# Mutations in a minibinder against epoxyqueuosine reductase

Target, epoxyqueuosine reductase from Methanosarcinales (possibly a single domain): MSRSLTDDLKRYVERLNCDLLGIGRVNGSAVVVCGLRISDSVIDDAPSDEYYNLVITSSRMLDEIADRIEKFIVKRGYSARAMPASLEEGFSHRVAAASAGLGFIGRSGLLITEFGPRVRLASVLTDAPLICEGSEKSIHRDCLECGLCIESCPAGAISEKGFDRTACEFYNNVVLAEGKRYGACGICVKVCPCRREKPKSSQF

Starting 72-residue minibinder: MRLRGFRVRVDREENVLEFRDVFSGSLVILELPPDGDRVEAYIVDSDGVRKFPSNPKVNKKLLKIFRRRLRR

Predicted starting complex, target first:
């Protein structure tokens, strides 16, 4: 029995130990999105050296995952581009993940998954004819609009108007970094109580 | 790489530092009055001007940045 390219990819990614996997679409191209869950104990102490180290280490892991997915796709005759874990103009891992049905974008600008915002993401753009599952959202949950992210943001970067990337990056990379390559704040991730209900799973 | 993503301009005459976000073009302005020990910080973008939050810990870090950048 032959397997679809999508099924083969999903089986391959299962061996990479991702906590989340989805296939969405950005500007007409398929996007494969994987997530790694952030340890509660590490994020609950953020900002901290431990959280900073997690960000560094998980970024390397995510780049490796994306590279492996890219290679898997290219070996099968398609174009693919692993998107860097670092923020890049013109592409949003969170928007890609939402298109892949992994969650919704909250007031804070964070992707809210079944693990809340406590995930880090890898994305691979491709022309491969993957089956995109689309957004199959829980109809019961959107952002709680509780305001905890607004009240807690040390940069004042989150408001009713949205997310101010410049304020957030100034705080992280200029104020908090203190000689490191990046600051790793994490407060909006730490305080957000939102979780998407678990994805559709089979009842027994 | 402390200032990654920002272009810095120094105005020694007015005790001002400007950090321009190289991606959005938005501006962060830091001002320190000559006799002051409190840095005033503002974000300027297409929506206008708003104050950047501060507390003693943030102010201490901003003062350190200010003193390092304002050499004569």
């Amino acid at each position: 029995m032959s397997r679809s390219l999508t099924d083969d990819l999903k089986r391959y990614v299962e061996r990479l130990n991702c906590d989340l996997l989805g296939i969405g679409r950005v500007n007409g191209s398929a996007v494969v999105v994987c997530g790694l869950r952030i340890s509660d104990s590490v994020i609950d102490d953020a900002p901290s050296d431990e959280y900073y180290n997690l960000v560094i280490t998980s970024s390397r892991m995510l780049d490796e995952i994306a590279d492996r997915i890219e290679k898997f796709i290219v070996k099968r005759g398609y174009s693919a581009r692993a998107m860097p874990a670092s923020l890049e103009e013109g592409f949003s891992h969170r928007v890609a993940a939402a298109s892949a049905g992994l969650g919704f974008i909250g007031r804070s600008g964070l992707l809210i998954t079944e693990f809340g915002p406590r995930v880090r993401l890898a994305s691979v753009l491709t022309d491969a004819p993957l089956i995109c599952e689309g957004s199959e959202k829980s109809i019961h949950r959107d952002c709680l609009e509780c305001g905890l992210c607004i009240e807690s943001c040390p940069a004042g970067a989150i408001s009713e108007k949205g997310f101010d990337r410049t304020a957030c990056e100034f705080y992280n990379n200029v104020v908090l970094a203190e000689g490191k390559r990046y600051g790793a704040c994490g407060i909006c991730v730490k305080v957000c109580p939102c979780r998407r209900e678990k994805p559709k799973s089979s009842q027994f | 790489m402390r200032l990654r993503g920002f272009r810095v301009r120094v105005d020694r005459e007015e005790n001002v530092l400007e950090f321009r976000d190289v991606f959005s073009g938005s501006l962060v302005i830091l001002e320190l009055p000559p006799d002051g020990d409190r840095v005033e910080a503002y974000i300027v973008d297409s929506d206008g001007v708003r104050k950047f939050p501060s507390n003693p810990k943030v102010n201490k870090k901003l003062l350190k940045i200010f003193r390092r950048r304002l050499r004569r």

The site centres on a helical stretch of the target, Arg165 to Val175, which displays hydrophobic Ala167, Phe170, Tyr171 and Val174 alongside polar Thr166 and Glu169. Flanking loops supply Glu89, Ala155, Gly156, Asp164 and Glu178. The binder meets this surface with its strands, loops and helix. Residues numbered up to 72 are the binder's, and all higher numbers here are the target's.

All structures and binding effects described here are computed, not measured. Each design is made from, and compared with, the parent sequence, meaning the best one so far.

## Design 1: Arg4Glu, Phe6Met, Asp21Asn

Arg4, in a binder loop, grazes target Asn173 and Arg181. On the first two strands, Phe6 rests against Thr166, Glu169, Phe170 and Val174, and Asp21 hydrogen-bonds to Thr166. The binder with these mutations is predicted to underperform the parent sequence.

The pose shifts: Glu4 finds no stable partner, Met6 only brushes Asn173, and Asn21 bonds to Glu169 instead. Losing the broad aromatic contact is a plausible cause.

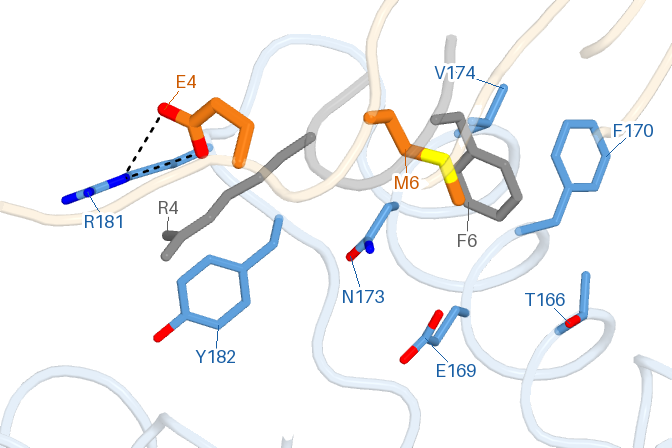
Phe6Met and Arg4Glu near target Phe170, Asn173 and Arg181, with old side chains gray, new ones orange and target residues blue. The close-ups each come from a single predicted structure, whose polar contacts are dashed; only those that persist from model to model count as bonds in the text.

## Design 2: Ile43Leu, Val58Ile, Lys61Arg

Ile43, on the fourth strand, contacts target Ala167. In the binder helix, Val58 hardly reaches Tyr171 and Val175, while Lys61 lies against Val175 and forms a salt bridge with Glu178. If these mutations are made, binding is likely to be better, and all three are carried forward.

Leu43 keeps the Ala167 contact, Ile58 packs against Tyr171 and Val175, and Arg61 touches Val175 and Glu178 without the salt bridge. The extra carbon of isoleucine may fill a gap, although no design isolates its effect.

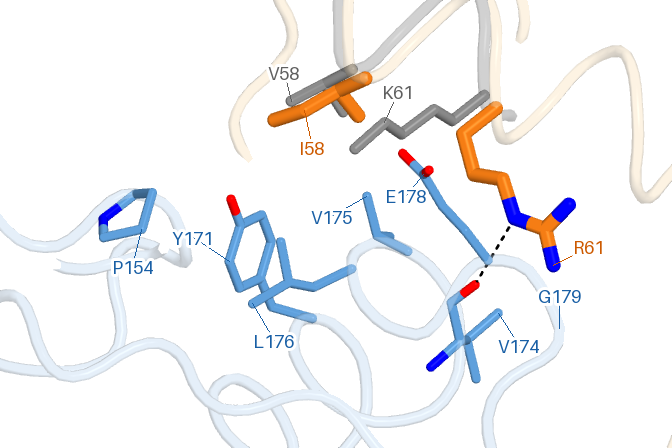
Lys61Arg and Val58Ile near target Tyr171, Val175 and Glu178.

## Design 3: Phe19Tyr, Leu43Met, Arg50Tyr

Phe19, on the second strand, covers target Phe170 and Val174, and Leu43 meets Ala167. Arg50, on the fifth strand, bonds to the Gly156 backbone and pairs with Asp164. In this variant, interaction with the target is predicted to be strongly disfavoured.

Tyr19 keeps the same partners, Met43 moves to Asp164 and Thr166, and Tyr50 makes no lasting contact. Neutral tyrosine cannot replace the salt bridge, which may explain much of the loss.

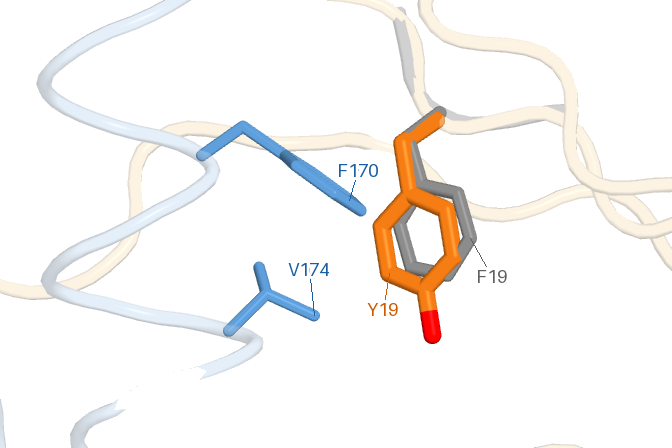
Phe19Tyr beside target Phe170 and Val174.

## Design 4: Leu30Gln, Leu43Gln, Arg61Leu

Leu30, on the third strand, touches target Phe170, Leu43 touches Ala167, and Arg61 lies along Val175 and Glu178. The binder with these mutations is predicted to fall far short of the parent sequence.

No reliable binding mode emerges. Placing polar amides against nonpolar Phe170 and Ala167 probably carries a desolvation cost.

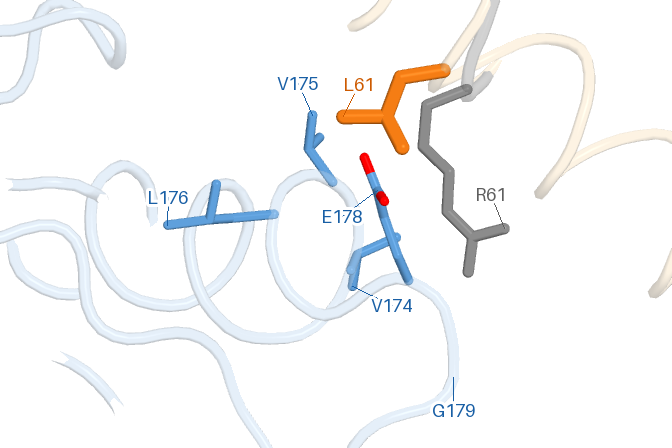
Arg61Leu overlaid on the parent pose, near target Val175 and Glu178.

## Design 5: Arg4Pro, Phe6Met, Leu43Val

Arg4 now rests on target Asn173, Phe6 on Thr166, Glu169 and Phe170, and Leu43 on Ala167. With these mutations, binding is likely to be much poorer.

Pro4 only skims Asn173, Met6 gives up Thr166, and Val43 scarcely reaches Asp164 and Ala167. Each replacement is smaller, so looser packing is a reasonable explanation.

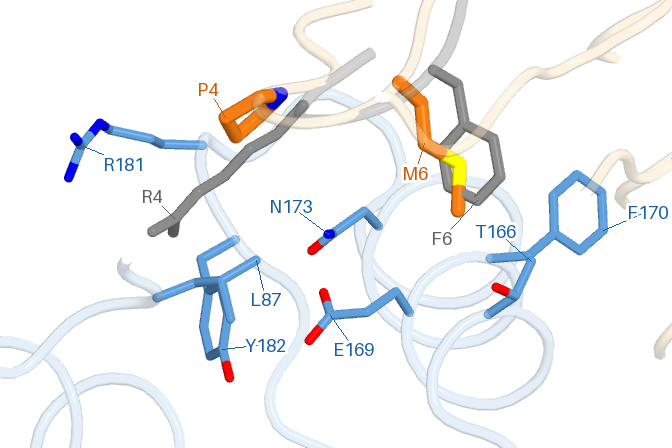
Phe6Met and Arg4Pro near target Glu169, Phe170 and Asn173.

## Design 6: Phe23Leu, Leu43Asp, Pro53Val

In the binder loops, Phe23 leans on target Glu89 and Arg165, and Pro53 on Ala155 and Gly156. Leu43 faces Ala167. The variant's computed interaction with the target is heavily disfavoured.

The model cannot place this binder with confidence. Asp43 would put a negative charge against nonpolar Ala167 and near acidic Asp164, and removing the proline may loosen its loop.

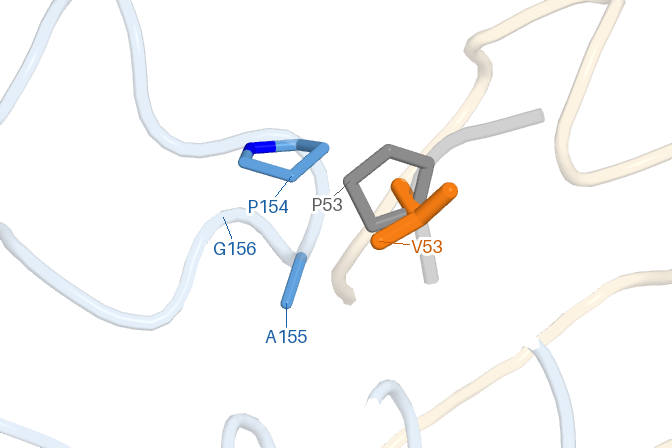
Pro53Val beside target Pro154, Ala155 and Gly156.

## Design 7: Phe6Met, Asp45Leu, Ile65Leu

Phe6 spans target Thr166, Glu169 and Phe170. Asp45, on the fourth strand, sits near the like-charged Asp164, and Ile65, in the helix, contacts Val174. This binder is predicted to underperform the parent sequence by a wide margin.

Its pose is uncertain. Any relief of charge repulsion at position 45 appears insufficient to offset the other changes, which again include loss of the Phe6 ring.

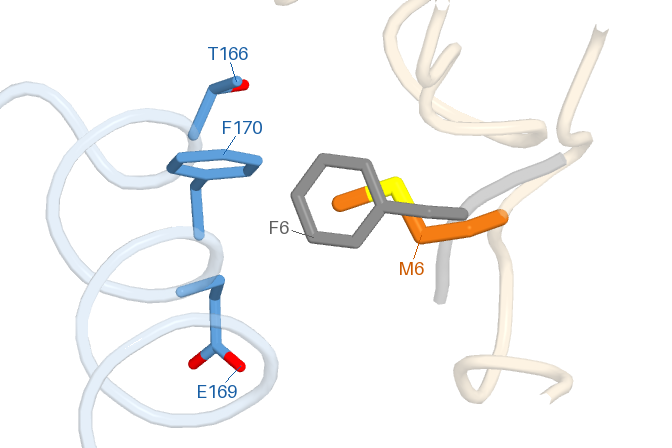
Phe6Met overlaid on the parent pose, near target Thr166, Glu169 and Phe170.

## Design 8: Phe6Leu, Asp21Glu, Phe23Tyr

Phe6 lies across target Thr166, Glu169 and Phe170, Asp21 bonds to Thr166 and pairs with Arg165, and Phe23 touches Glu89 and Arg165. If these mutations are made, binding is likely to be far poorer.

No dependable pose is found, although each mutation is chemically conservative. Shape may matter here: leucine lacks a flat face, and glutamate may overshoot Thr166.

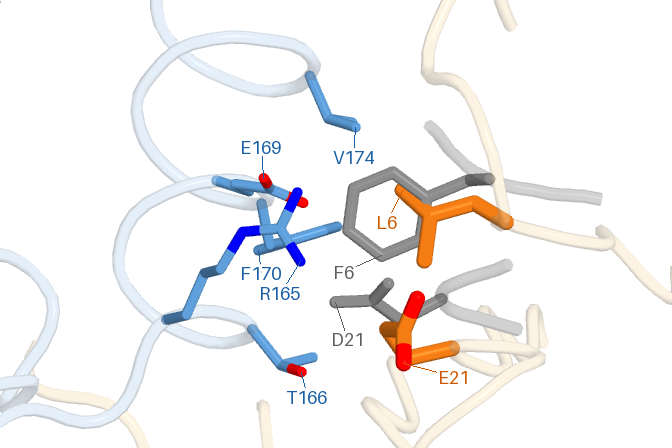
Phe6Leu and Asp21Glu near target Arg165, Thr166 and Phe170.

## Design 9: Leu3Tyr, Ile58Trp, Leu62Thr

Leu3, in a loop, contacts target Val174. In the helix, Ile58 meets Tyr171 and Val175, and Leu62 meets Phe170. In this variant, interaction is expected to be strongly disfavoured.

Tyr3 stays on Val174, but Trp58 trades Tyr171 for Phe170, and Thr62 leaves Phe170 and merely grazes Val175. Binder Phe52 also loses Tyr171. A bulky ring next to a small polar residue seems to disturb the hydrophobic fit.

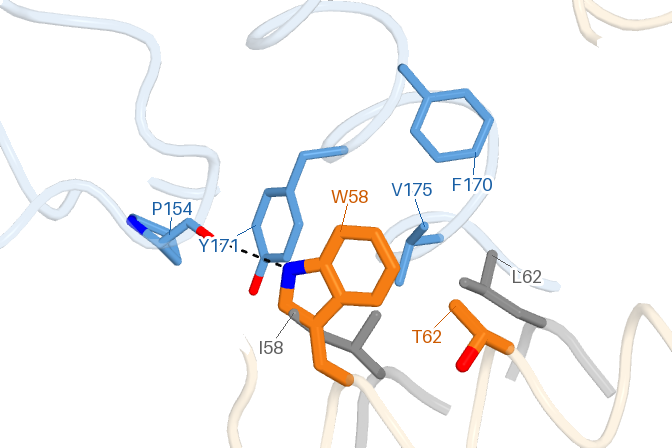
Ile58Trp and Leu62Thr near target Phe170, Tyr171 and Val175.

## Design 10: Leu3Tyr, Phe23Arg, Arg61Met

Leu3 touches target Val174, Phe23 touches Glu89 and Arg165, and Arg61 touches Val175 and Glu178. The binder with these mutations is predicted to outbind the parent sequence, and it becomes the new parent.

Tyr3 retains Val174, and Met61 keeps only Val175, a suitable partner for its nonpolar chain. Arg23 lies against Arg165 despite their like charges, while binder Asp21 loses its salt bridge to Arg165 and sits near Glu169. These contacts do not readily explain the gain. They do suggest, with this outcome, that Tyr3 was not the main problem in design 9.

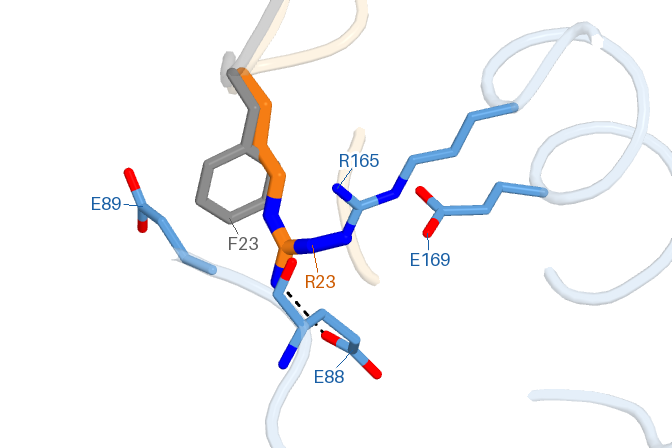
Phe23Arg near target Glu88, Glu89 and Arg165.

## Design 11: Phe6Asn, Phe52Met, Ile65Val

Phe6 covers target Thr166, Glu169, Phe170 and Val174. Phe52, in a loop, contacts Ala155, Phe170 and Tyr171, and Ile65 contacts Val174. With these mutations, binding is likely to be much poorer.

Asn6 makes only glancing contact, Met52 loses Phe170, and Val65 slips off Val174. The binder shifts, and its Arg4 releases Asn173 and Tyr182. Removing both rings from around Phe170 probably undermines the centre of the interface.

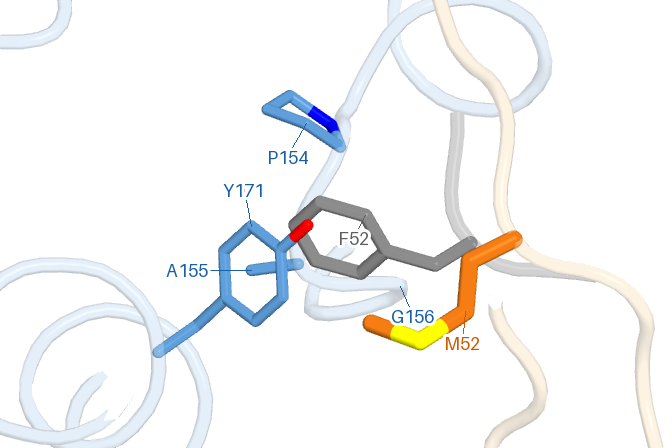
Phe52Met near target Ala155 and Tyr171, with the parent binder overlaid on the new pose.

## Design 12: Phe6Asp, Asp21Thr, Arg23Lys

Phe6 packs against the target helix from Thr166 to Val174, Asp21 hydrogen-bonds to Thr166, and Arg23 adjoins Arg165. Interaction with the target is predicted to be heavily disfavoured in this variant.

No convincing complex is obtained. Asp6 would bring a carboxylate next to Glu169 and onto hydrophobic Phe170, a likely double penalty.

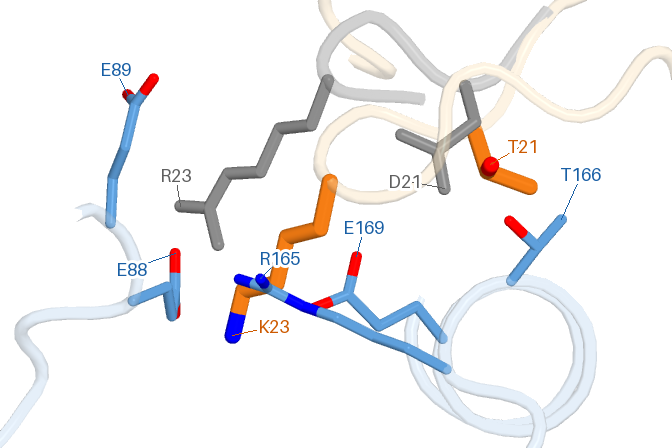
Arg23Lys and Asp21Thr overlaid on the parent pose, near target Glu89, Arg165 and Thr166.

## Design 13: Arg4Val, Asp21Asn, Arg50Met

Arg4 forms a backbone hydrogen bond to target Asn173 and packs against it and Tyr182. Asp21 bonds to Thr166, and Arg50 engages Gly156 and Asp164. This binder is predicted to fall well short of the parent sequence.

Val4 keeps the backbone bond but exchanges Tyr182 for Arg181, and Asn21 bonds to both Thr166 and Glu169. Met50 only brushes Asp164. With the other positions still engaged, losing the polar bonds of Arg50 is the likeliest cause.

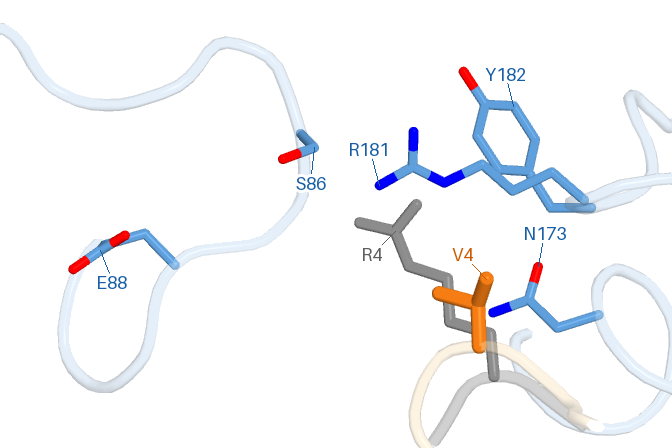
Arg4Val near target Asn173, Arg181 and Tyr182.

## Design 14: Tyr3Asn, Arg4Leu, Leu62Phe

Tyr3 rests on target Val174, Arg4 on Asn173 and Tyr182, and Leu62 on Phe170. If these mutations are made, binding is likely to be poorer.

Asn3 has no persistent contact, and Leu4 hardly meets Asn173. Phe62 keeps Phe170 and adds Val175, but this apparently does not compensate for the disengaged loop.

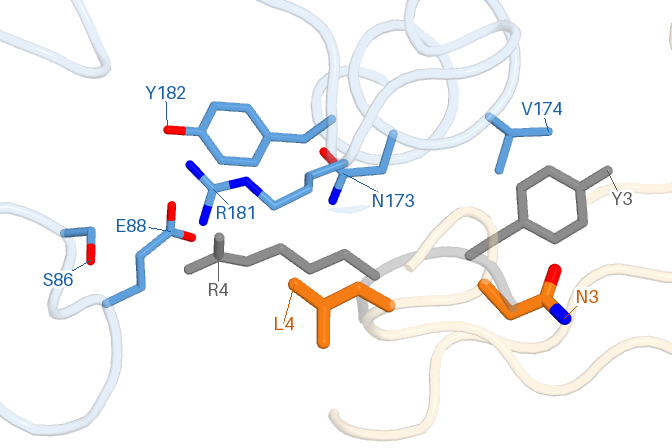
Arg4Leu and Tyr3Asn near target Asn173, Val174 and Tyr182.

## Design 15: Phe19Leu, Arg23Gln, Ile58Arg

Phe19 contacts target Phe170 and Val174, Arg23 contacts Arg165, and Ile58 contacts Tyr171. The variant's modelled interaction with the target is strongly disfavoured.

Its placement remains unresolved. A smaller residue at position 19 and a charge at position 58 could both erode the hydrophobic patch.

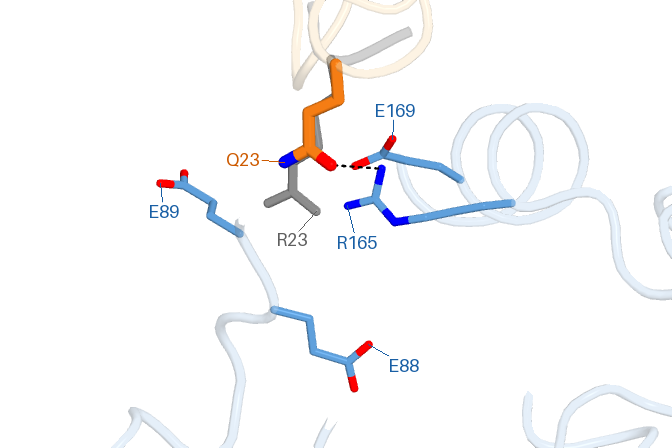
Arg23Gln near target Glu88, Glu89 and Arg165.

## Design 16: Arg4Gln, Val28Thr, Arg50His

Arg4 holds target Asn173 and Tyr182, Val28 on the third strand touches Phe170, and Arg50 binds Gly156 and Asp164. The binder with these mutations is predicted to underperform the parent sequence greatly.

Gln4 stays against Asn173 but bonds to the Arg181 backbone instead, and Thr28 keeps Phe170 while bringing a hydroxyl near it. His50 only grazes Lys161. Histidine, shorter and mostly uncharged, probably cannot stand in for arginine.

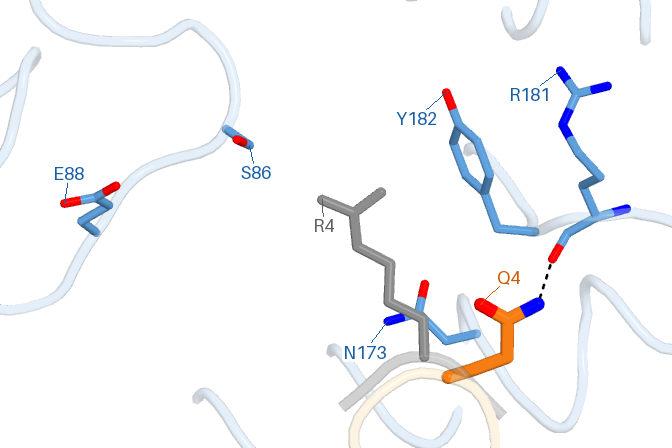
Arg4Gln near target Asn173, Arg181 and Tyr182.

## The resulting binder and the target's preferences

Design 10 is the best overall, with a confidently modelled interface and predicted binding far better than that of the starting binder. It carries Leu3Tyr, Phe23Arg, Ile43Leu, Val58Ile and Lys61Met.

Final sequence: MRYRGFRVRVDREENVLEFRDVRSGSLVILELPPDGDRVEAYLVDSDGVRKFPSNPKINKMLLKIFRRRLRR

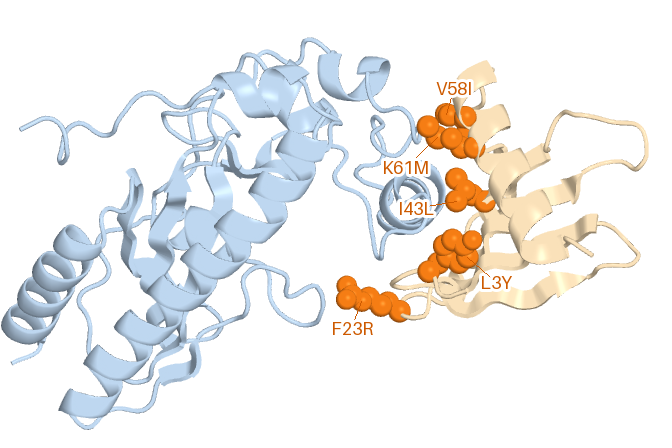
The final complex, with the target pale blue, the binder pale orange and side chains that differ from the start as orange spheres.

Because mutations are always combined, the role of each position is an inference. The predictions favour a hydrophobic cover over target Phe170, Tyr171, Val174 and Val175, built from binder Phe6, Phe19 and Phe52 and supported by aliphatic Val28, Leu30, Ile58, Met61, Leu62 and Ile65. Leucine suits position 43, opposite Ala167, and Tyr3 extends the cover at Val174.

Around this patch, they favour Arg50 for target Asp164 and the Gly156 backbone, the short Asp21 for Thr166, and Arg4 along Asn173 and Tyr182. A salt bridge to Glu178 appears dispensable, and arginine is tolerated at position 23.

The predictions argue against replacing Phe6 or Arg50, since every design that does so fares worse. They also disfavour polar or charged residues at positions 30, 43, 58 and 62, a smaller side chain at 43, and tryptophan at 58.